Designing a nanobody against 7,8-dihydroneopterin aldolase

A glutamate on an alanine-rich helix marks this site on 7,8-dihydroneopterin aldolase from Chloroflexota. The binder is a 124-residue nanobody. Every structure here, and every gain, loss or tie, is a computational estimate rather than a measurement.

Target sequence: MSDKIVITGLQFHMPIGVSAAEREVGQRLRVDMEVSLDLSRAGASDVLEDTVSYAELVDTVLAVAAEMQPRLVEHLAERLAEAILARFPVEQVWLRLLKTPPPLPAAIEAAGVEIVRNA

Starting nanobody: QVQLVESGGGLVQAGGSLRLSCAASRRISGVIYGAWFRQAPGKEREFVAKINTYLDTTTYGDSVKGRFTISRDNAEYLVYLQMDSLKPEDTAVYYCAAITTSLLTNDLYAYDYWGQGTQVTVSS

Numbering is sequential along each chain and follows no antibody scheme. The glutamate is target E67, which initially hydrogen bonds with binder Y33 in CDR1 and with N52 and T57 in CDR2. Binder Y54 and L55 rest along the same helix, while L103 and L104 in CDR3 reach a neighboring strand and loop, target F12 to P15. All substitutions are in the binder, and each variant is built on the baseline, the best design so far.

1. Do Y to R at position 33, T to K at position 57 and T to K at position 105 leave the target bound more firmly than the starting baseline does? Result: No, far less firmly, by prediction. In the baseline, binder Y33 and T57 hydrogen bond with target E67, while binder T105 only grazes target A66. The variant has no reliable pose. Positive charges might seem to suit a glutamate, but these apparently cannot replace the existing fit.

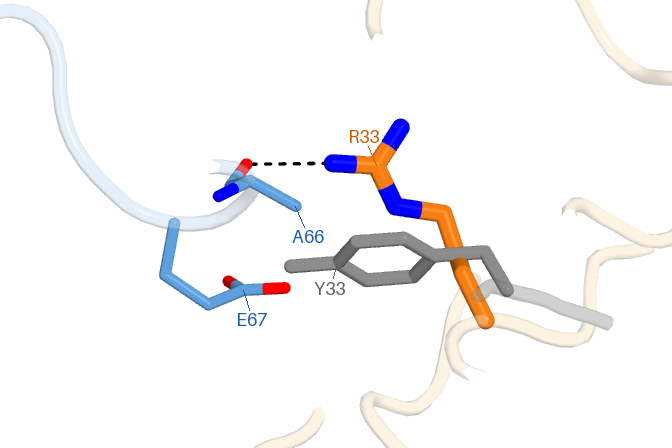
Y to R at position 33 beside target A66 and E67, with the old side chain gray, the new one orange and target residues blue. Each close-up shows one of several predicted models, with close polar atoms joined by dashes; the text follows the consensus of the predictions, so the two can differ.

2. Would a variant with N to F at position 52 and L to A at position 55 bind better or worse than the baseline? Result: Much worse, in the model. Binder N52 hydrogen bonds with target E67 and the A63 backbone, and binder L55 lies against target A63, V64 and E67. Phenylalanine cannot form those bonds and alanine covers less surface, so either could explain why no convincing complex emerges.

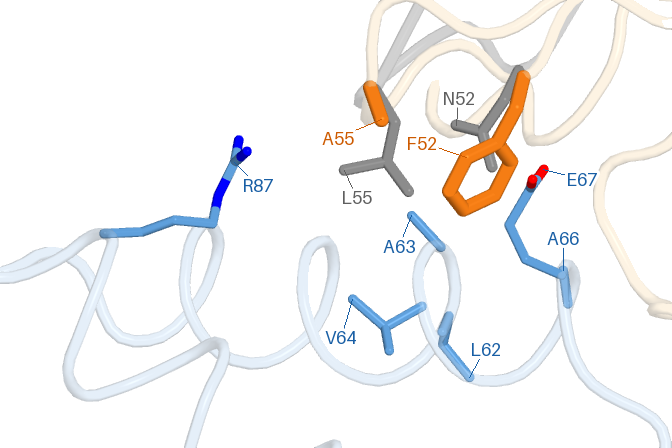
N to F at position 52 and L to A at position 55, overlaid on the baseline pose near target A63, V64 and E67.

3. Hypothetically, would Y to T at position 33, D to G at position 56 and Y to F at position 111 make binding worse or better? Result: Far worse, as computed, with no dependable pose. Binder D56 and Y111 have no lasting target contact, so suspicion falls on the loss of Y33. Threonine is probably too short to reach target A66 and E67 as tyrosine does, though indirect effects of the other substitutions remain possible.

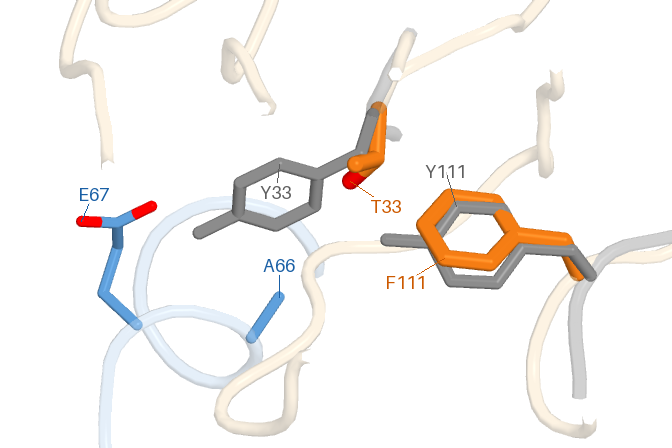
Y to T at position 33 and Y to F at position 111, overlaid on the baseline pose with target A66 and E67.

4. Would S to D at position 29, G to R at position 30 and T to I at position 101 be a step backward? Result: No, a predicted step forward, and this becomes the baseline. None of the old residues holds a steady contact. Now binder R30 forms a salt bridge with target D59, and binder I101 lies against target D59 and L62, while binder D29 stays clear. The pose shifts, bringing binder I32 to target A63 and binder Y54 to target R87, although binder L103 loses target F12 and H13. Charge pairing and added nonpolar contact plausibly both help.

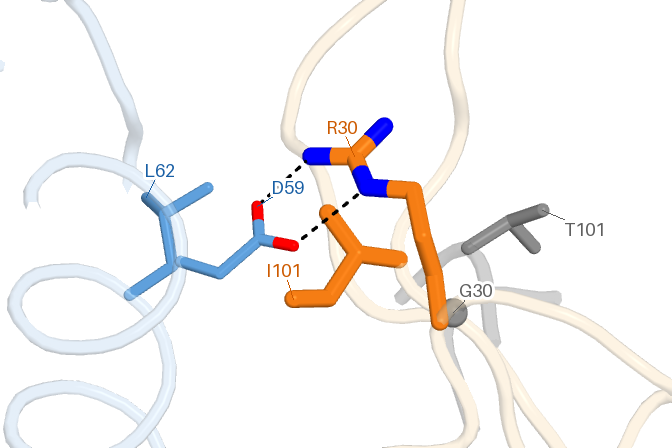
T to I at position 101 and G to R at position 30 near target D59 and L62, with the old binder overlaid on the new pose.

5. Relative to the baseline, would L to S at position 104 and T to I at position 105 be expected to raise or lower binding? Result: Raise it, most likely, and both are kept. Neither old residue steadily touches the target in the current baseline. Binder S104 only brushes target H13, but I105 makes a backbone hydrogen bond with it and nestles among target H13, M14, P15, A65 and A66. As the pose moves, binder L103 regains its backbone bond to target H13 and meets L62, and binder N106 reaches target P15. Isoleucine seems well suited to this largely nonpolar patch.

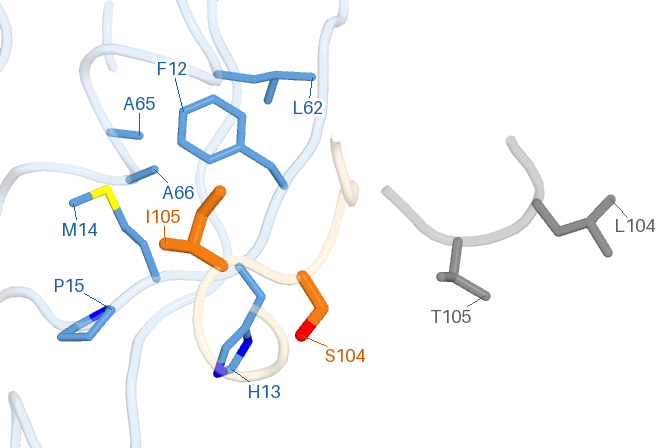
T to I at position 105 and L to S at position 104 near target H13, M14, P15, A65 and A66, with the old binder overlaid on the new pose.

6. Is the target held more firmly after N to G at position 52 and L to W at position 55? Result: No, the modelled hold is far weaker, and the pose is uncertain. Glycine removes the amide that links binder N52 to target A63 and E67. Tryptophan may also be too bulky where leucine rests on target A63 and V64. The two effects cannot be separated.

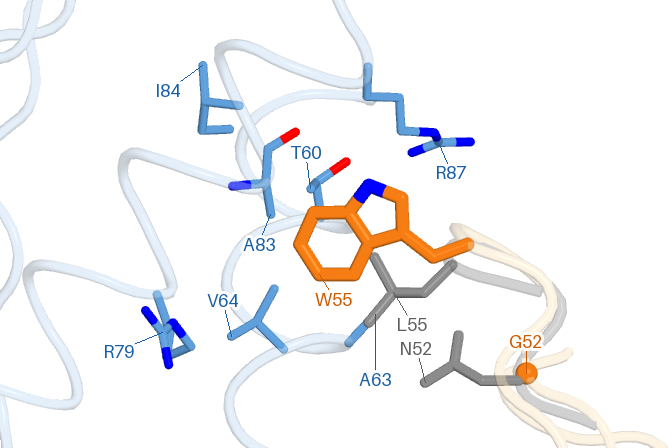
L to W at position 55 and N to G at position 52, overlaid on the baseline pose near target A63, V64 and R87.

7. Would the variant with L to Y at position 103 bind better or worse than the baseline? Result: Worse, by prediction. Binder Y103 still touches target L62 and gains a hydrogen bond to target D59, but loses the backbone bond to target H13. The pose shifts, and binder I105 trades its packing against target H13 and M14 for Q11 and F12. In this setting, accommodating the ring appears to disturb the loop's pairing with the target strand.

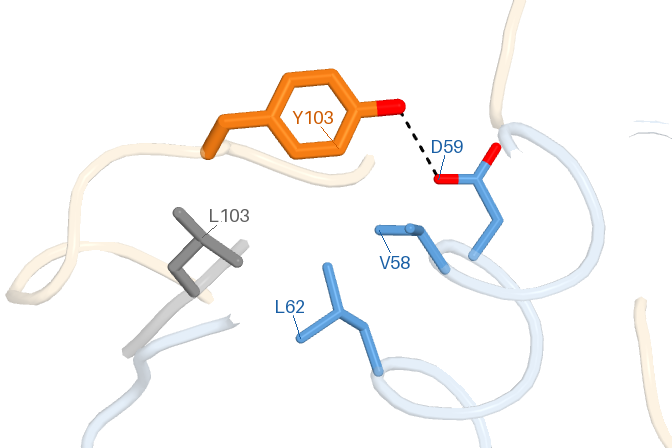
L to Y at position 103 near target V58, D59 and L62, with the old binder overlaid on the new pose.

8. Would S to R at position 102 make the nanobody a worse binder or a better one? Result: Better, in the model, so R102 joins the baseline. Serine and arginine alike only skim target L62, and the contacts do not explain the gain.

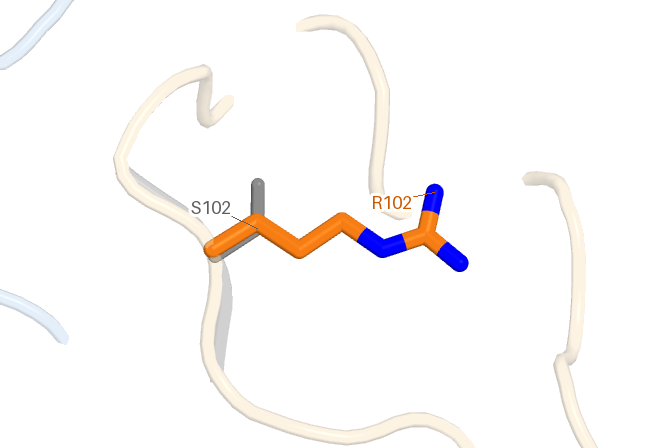
S to R at position 102, with no target residue near enough to be drawn.

9. Would I to A at position 32 set the binder back? Result: No, predicted binding more or less stands still, and the baseline keeps I32. Alanine gives up the contact with target A63, but binder I101 picks up that residue while leaving target D59. This rearrangement may offset the smaller side chain.

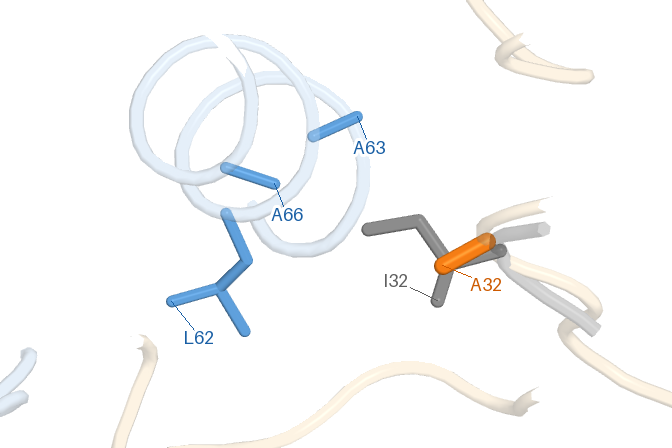
I to A at position 32 beside target L62, A63 and A66.

10. Should N to R at position 52 and N to V at position 106 be expected to raise or lower binding? Result: Lower it, most likely, and sharply. The variant finds no trustworthy placement. Arginine could in principle pair with target E67, but it is probably too long for the spot where asparagine also reaches the target A63 backbone. Altering binder N106, which rests on target P15, may add to the cost.

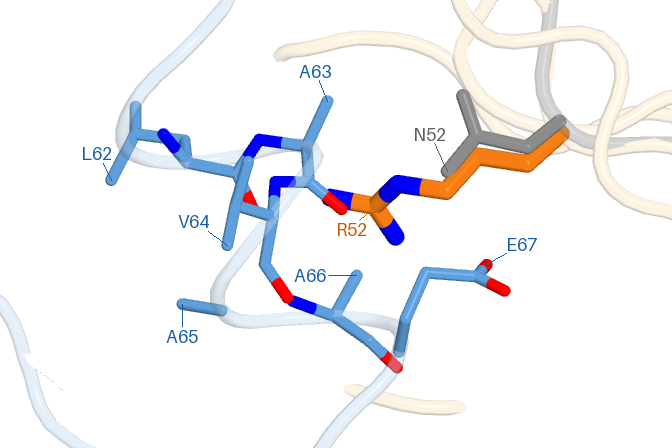
N to R at position 52, overlaid on the baseline pose along target L62 to E67.

11. Do I to T at position 101 and I to T at position 105 give a firmer hold on the target? Result: No, the computed hold is much looser, with no settled pose. In the baseline, binder I101 covers target D59 and L62, and binder I105 fills the patch around target M14 and A65. Threonine is branched like isoleucine but smaller and more polar, which suggests that at least one site needs nonpolar bulk.

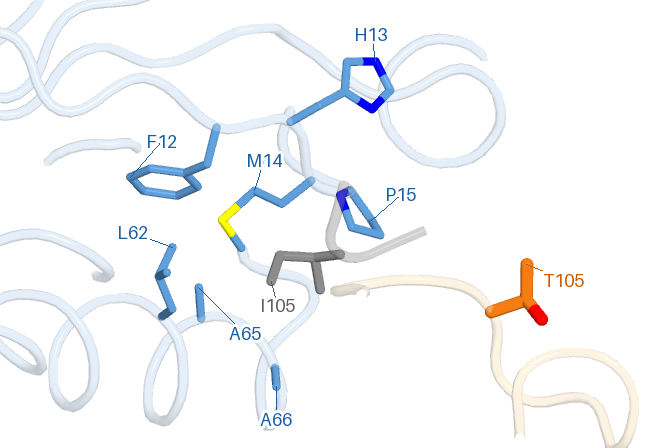
I to T at position 105, overlaid on the baseline pose near target H13, M14, P15, A65 and A66.

12. Would a variant with Y to W at position 33, I to R at position 101 and R to L at position 102 bind better or worse? Result: Far worse, by prediction, and without a reliable pose. Tryptophan is aromatic but lacks the hydroxyl of binder Y33, which now hydrogen bonds with target E67 and the A66 backbone. The variant also puts a charge beside target L62 and discards the helpful binder R102, so several causes are plausible.

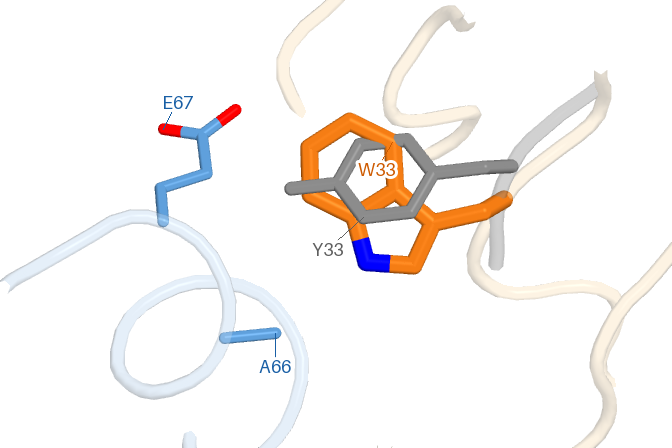
Y to W at position 33 beside target A66 and E67.

13. Hypothetically, would Y to G at position 33 and T to I at position 57 worsen binding or improve it? Result: Worsen it greatly, in the model. Both original side chains hydrogen bond with target E67, and neither replacement can. No clear binding mode remains, perhaps because the glutamate loses polar partners while target A66 loses the ring that covers it.

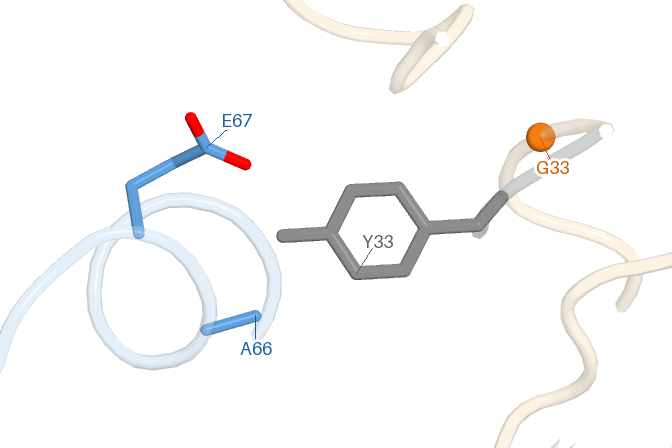
Y to G at position 33, overlaid on the baseline pose with target A66 and E67.

14. Would T to D at position 57 and L to I at position 103 be a step backward? Result: Yes, predicted binding worsens. Binder D57 puts a negative charge beside target E67, where threonine offers a hydrogen bond. Binder I103 keeps the backbone bond to target H13 but loses target L62, and binder I105 slips off target P15. Repulsion and thinner packing may both contribute.

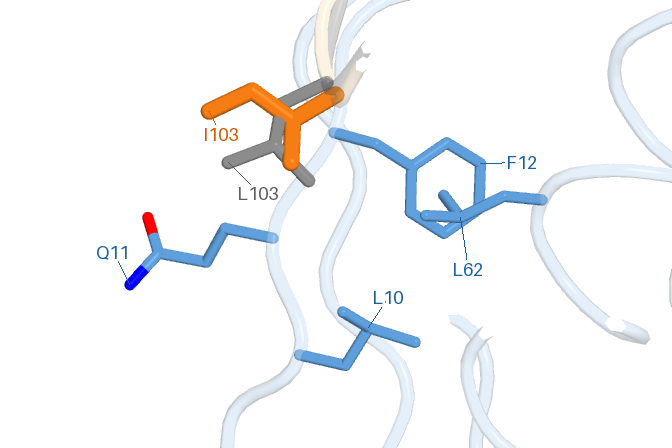
L to I at position 103 near target L10, Q11, F12 and L62.

15. Against the baseline, would Y to E at position 33, L to A at position 103 and S to D at position 104 be expected to raise or lower binding? Result: Lower it, most likely by a wide margin. No pose is dependable, so only the old contacts offer clues. Binder E33 would face the like charge of target E67, and alanine may fall short of target L62. Binder S104 has little contact to lose.

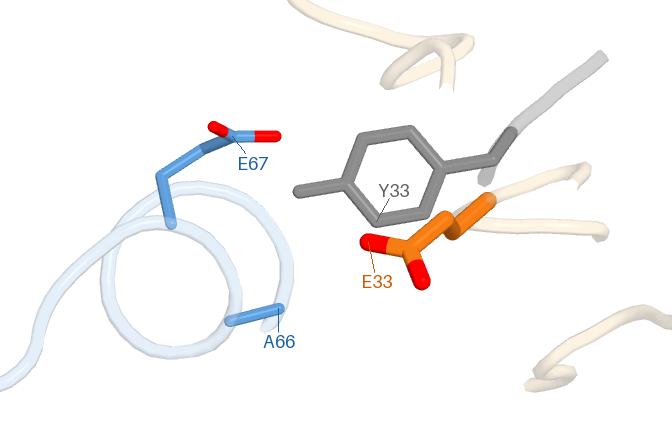
Y to E at position 33 beside target A66 and E67.

16. Is the target bound more firmly with Y to T at position 33, L to P at position 55 and N to D at position 106? Result: No, far less firmly, as computed, and the placement is unclear. The tyrosine facing target A66 and E67 is removed again. Proline may also distort CDR2 beside target A63 and V64, and aspartate brings a charge to a position that rests on nonpolar target P15.

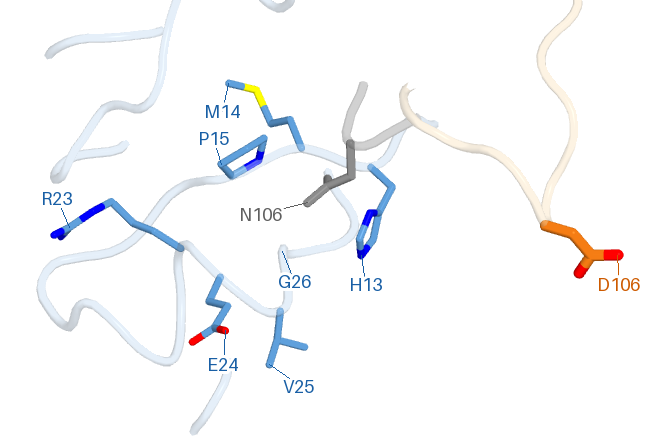
N to D at position 106, overlaid on the baseline pose near target H13, P15, R23 and E24.

17. Would the variant with Y to L at position 54 and I to L at position 101 bind better or worse than the baseline? Result: Much worse, by prediction. Binder L101 touches the same target residues as isoleucine. Binder L54 still lies against target D59 and A63, but loses the hydrogen bond to D59 and all contact with target R87. The missing tyrosine is therefore the likelier cause, although it is not tested alone.

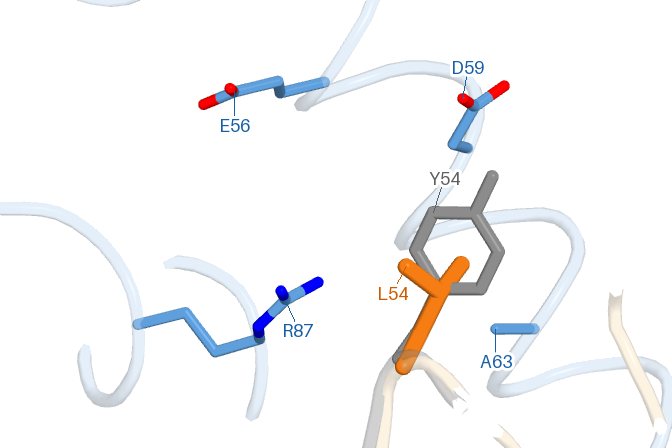
Y to L at position 54 near target E56, D59, A63 and R87.

18. Would I to M at position 32, L to Y at position 103 and N to S at position 106 make binding worse or better? Result: Better, in the model, and all are kept. Binder M32 extends from target A63 to A66, while binder S106 leaves target P15 and only grazes H13. This time binder Y103 keeps the backbone bond to target H13 and adds target L10 to its contact with L62. These gains apparently outweigh losses elsewhere, including binder Y33's bond to the target A66 backbone. Since Y103 alone fares worse in variant 7, its value seems to depend on the accompanying substitutions or on R102.

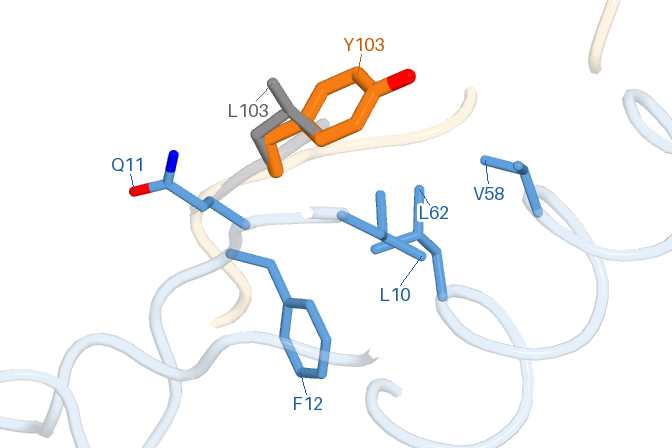
L to Y at position 103 near target L10, Q11, F12, V58 and L62.

Variant 18 is the best design overall, predicted to bind far better than the start. It carries the new residues D29, R30, M32, I101, R102, Y103, S104, I105 and S106.

Final sequence: QVQLVESGGGLVQAGGSLRLSCAASRRIDRVMYGAWFRQAPGKEREFVAKINTYLDTTTYGDSVKGRFTISRDNAEYLVYLQMDSLKPEDTAVYYCAAITIRYSISDLYAYDYWGQGTQVTVSS

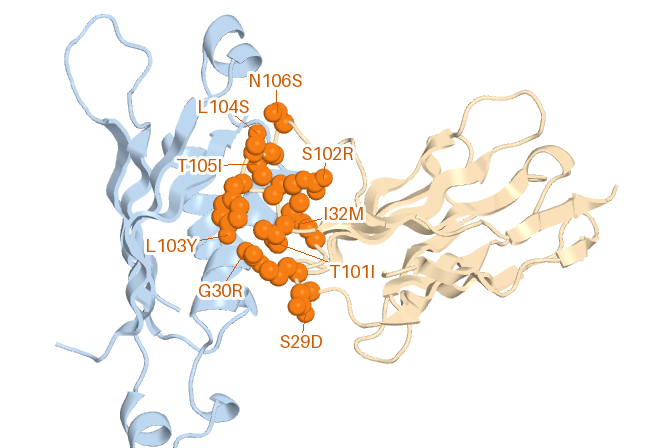
The whole final complex, with the target pale blue, the binder pale orange and side chains that differ from the start as orange spheres.

The predictions favor a binder that surrounds target E67 with neutral hydrogen-bonding side chains: tyrosine at position 33, asparagine at 52 and threonine at 57. Every variant that replaces Y33 or N52 fares far worse, though always alongside other substitutions. At target D59, they favor a salt bridge from binder R30 and a hydrogen bond from binder Y54, which also reaches target R87.

Along the target helix, the favored side chains are nonpolar, at binder positions 32, 55 and 101, with 32 the most forgiving. In CDR3, large side chains at 103 and 105 cover the surface between target helix and strand while their backbones pair with target H13. Arginine is favored at 102 for reasons the contacts leave open.

The predictions argue against charges of either sign in place of the partners of target E67, against shrinking binder I101 and I105 together to threonine, and against added bulk at position 103 when it costs the backbone bond to target H13.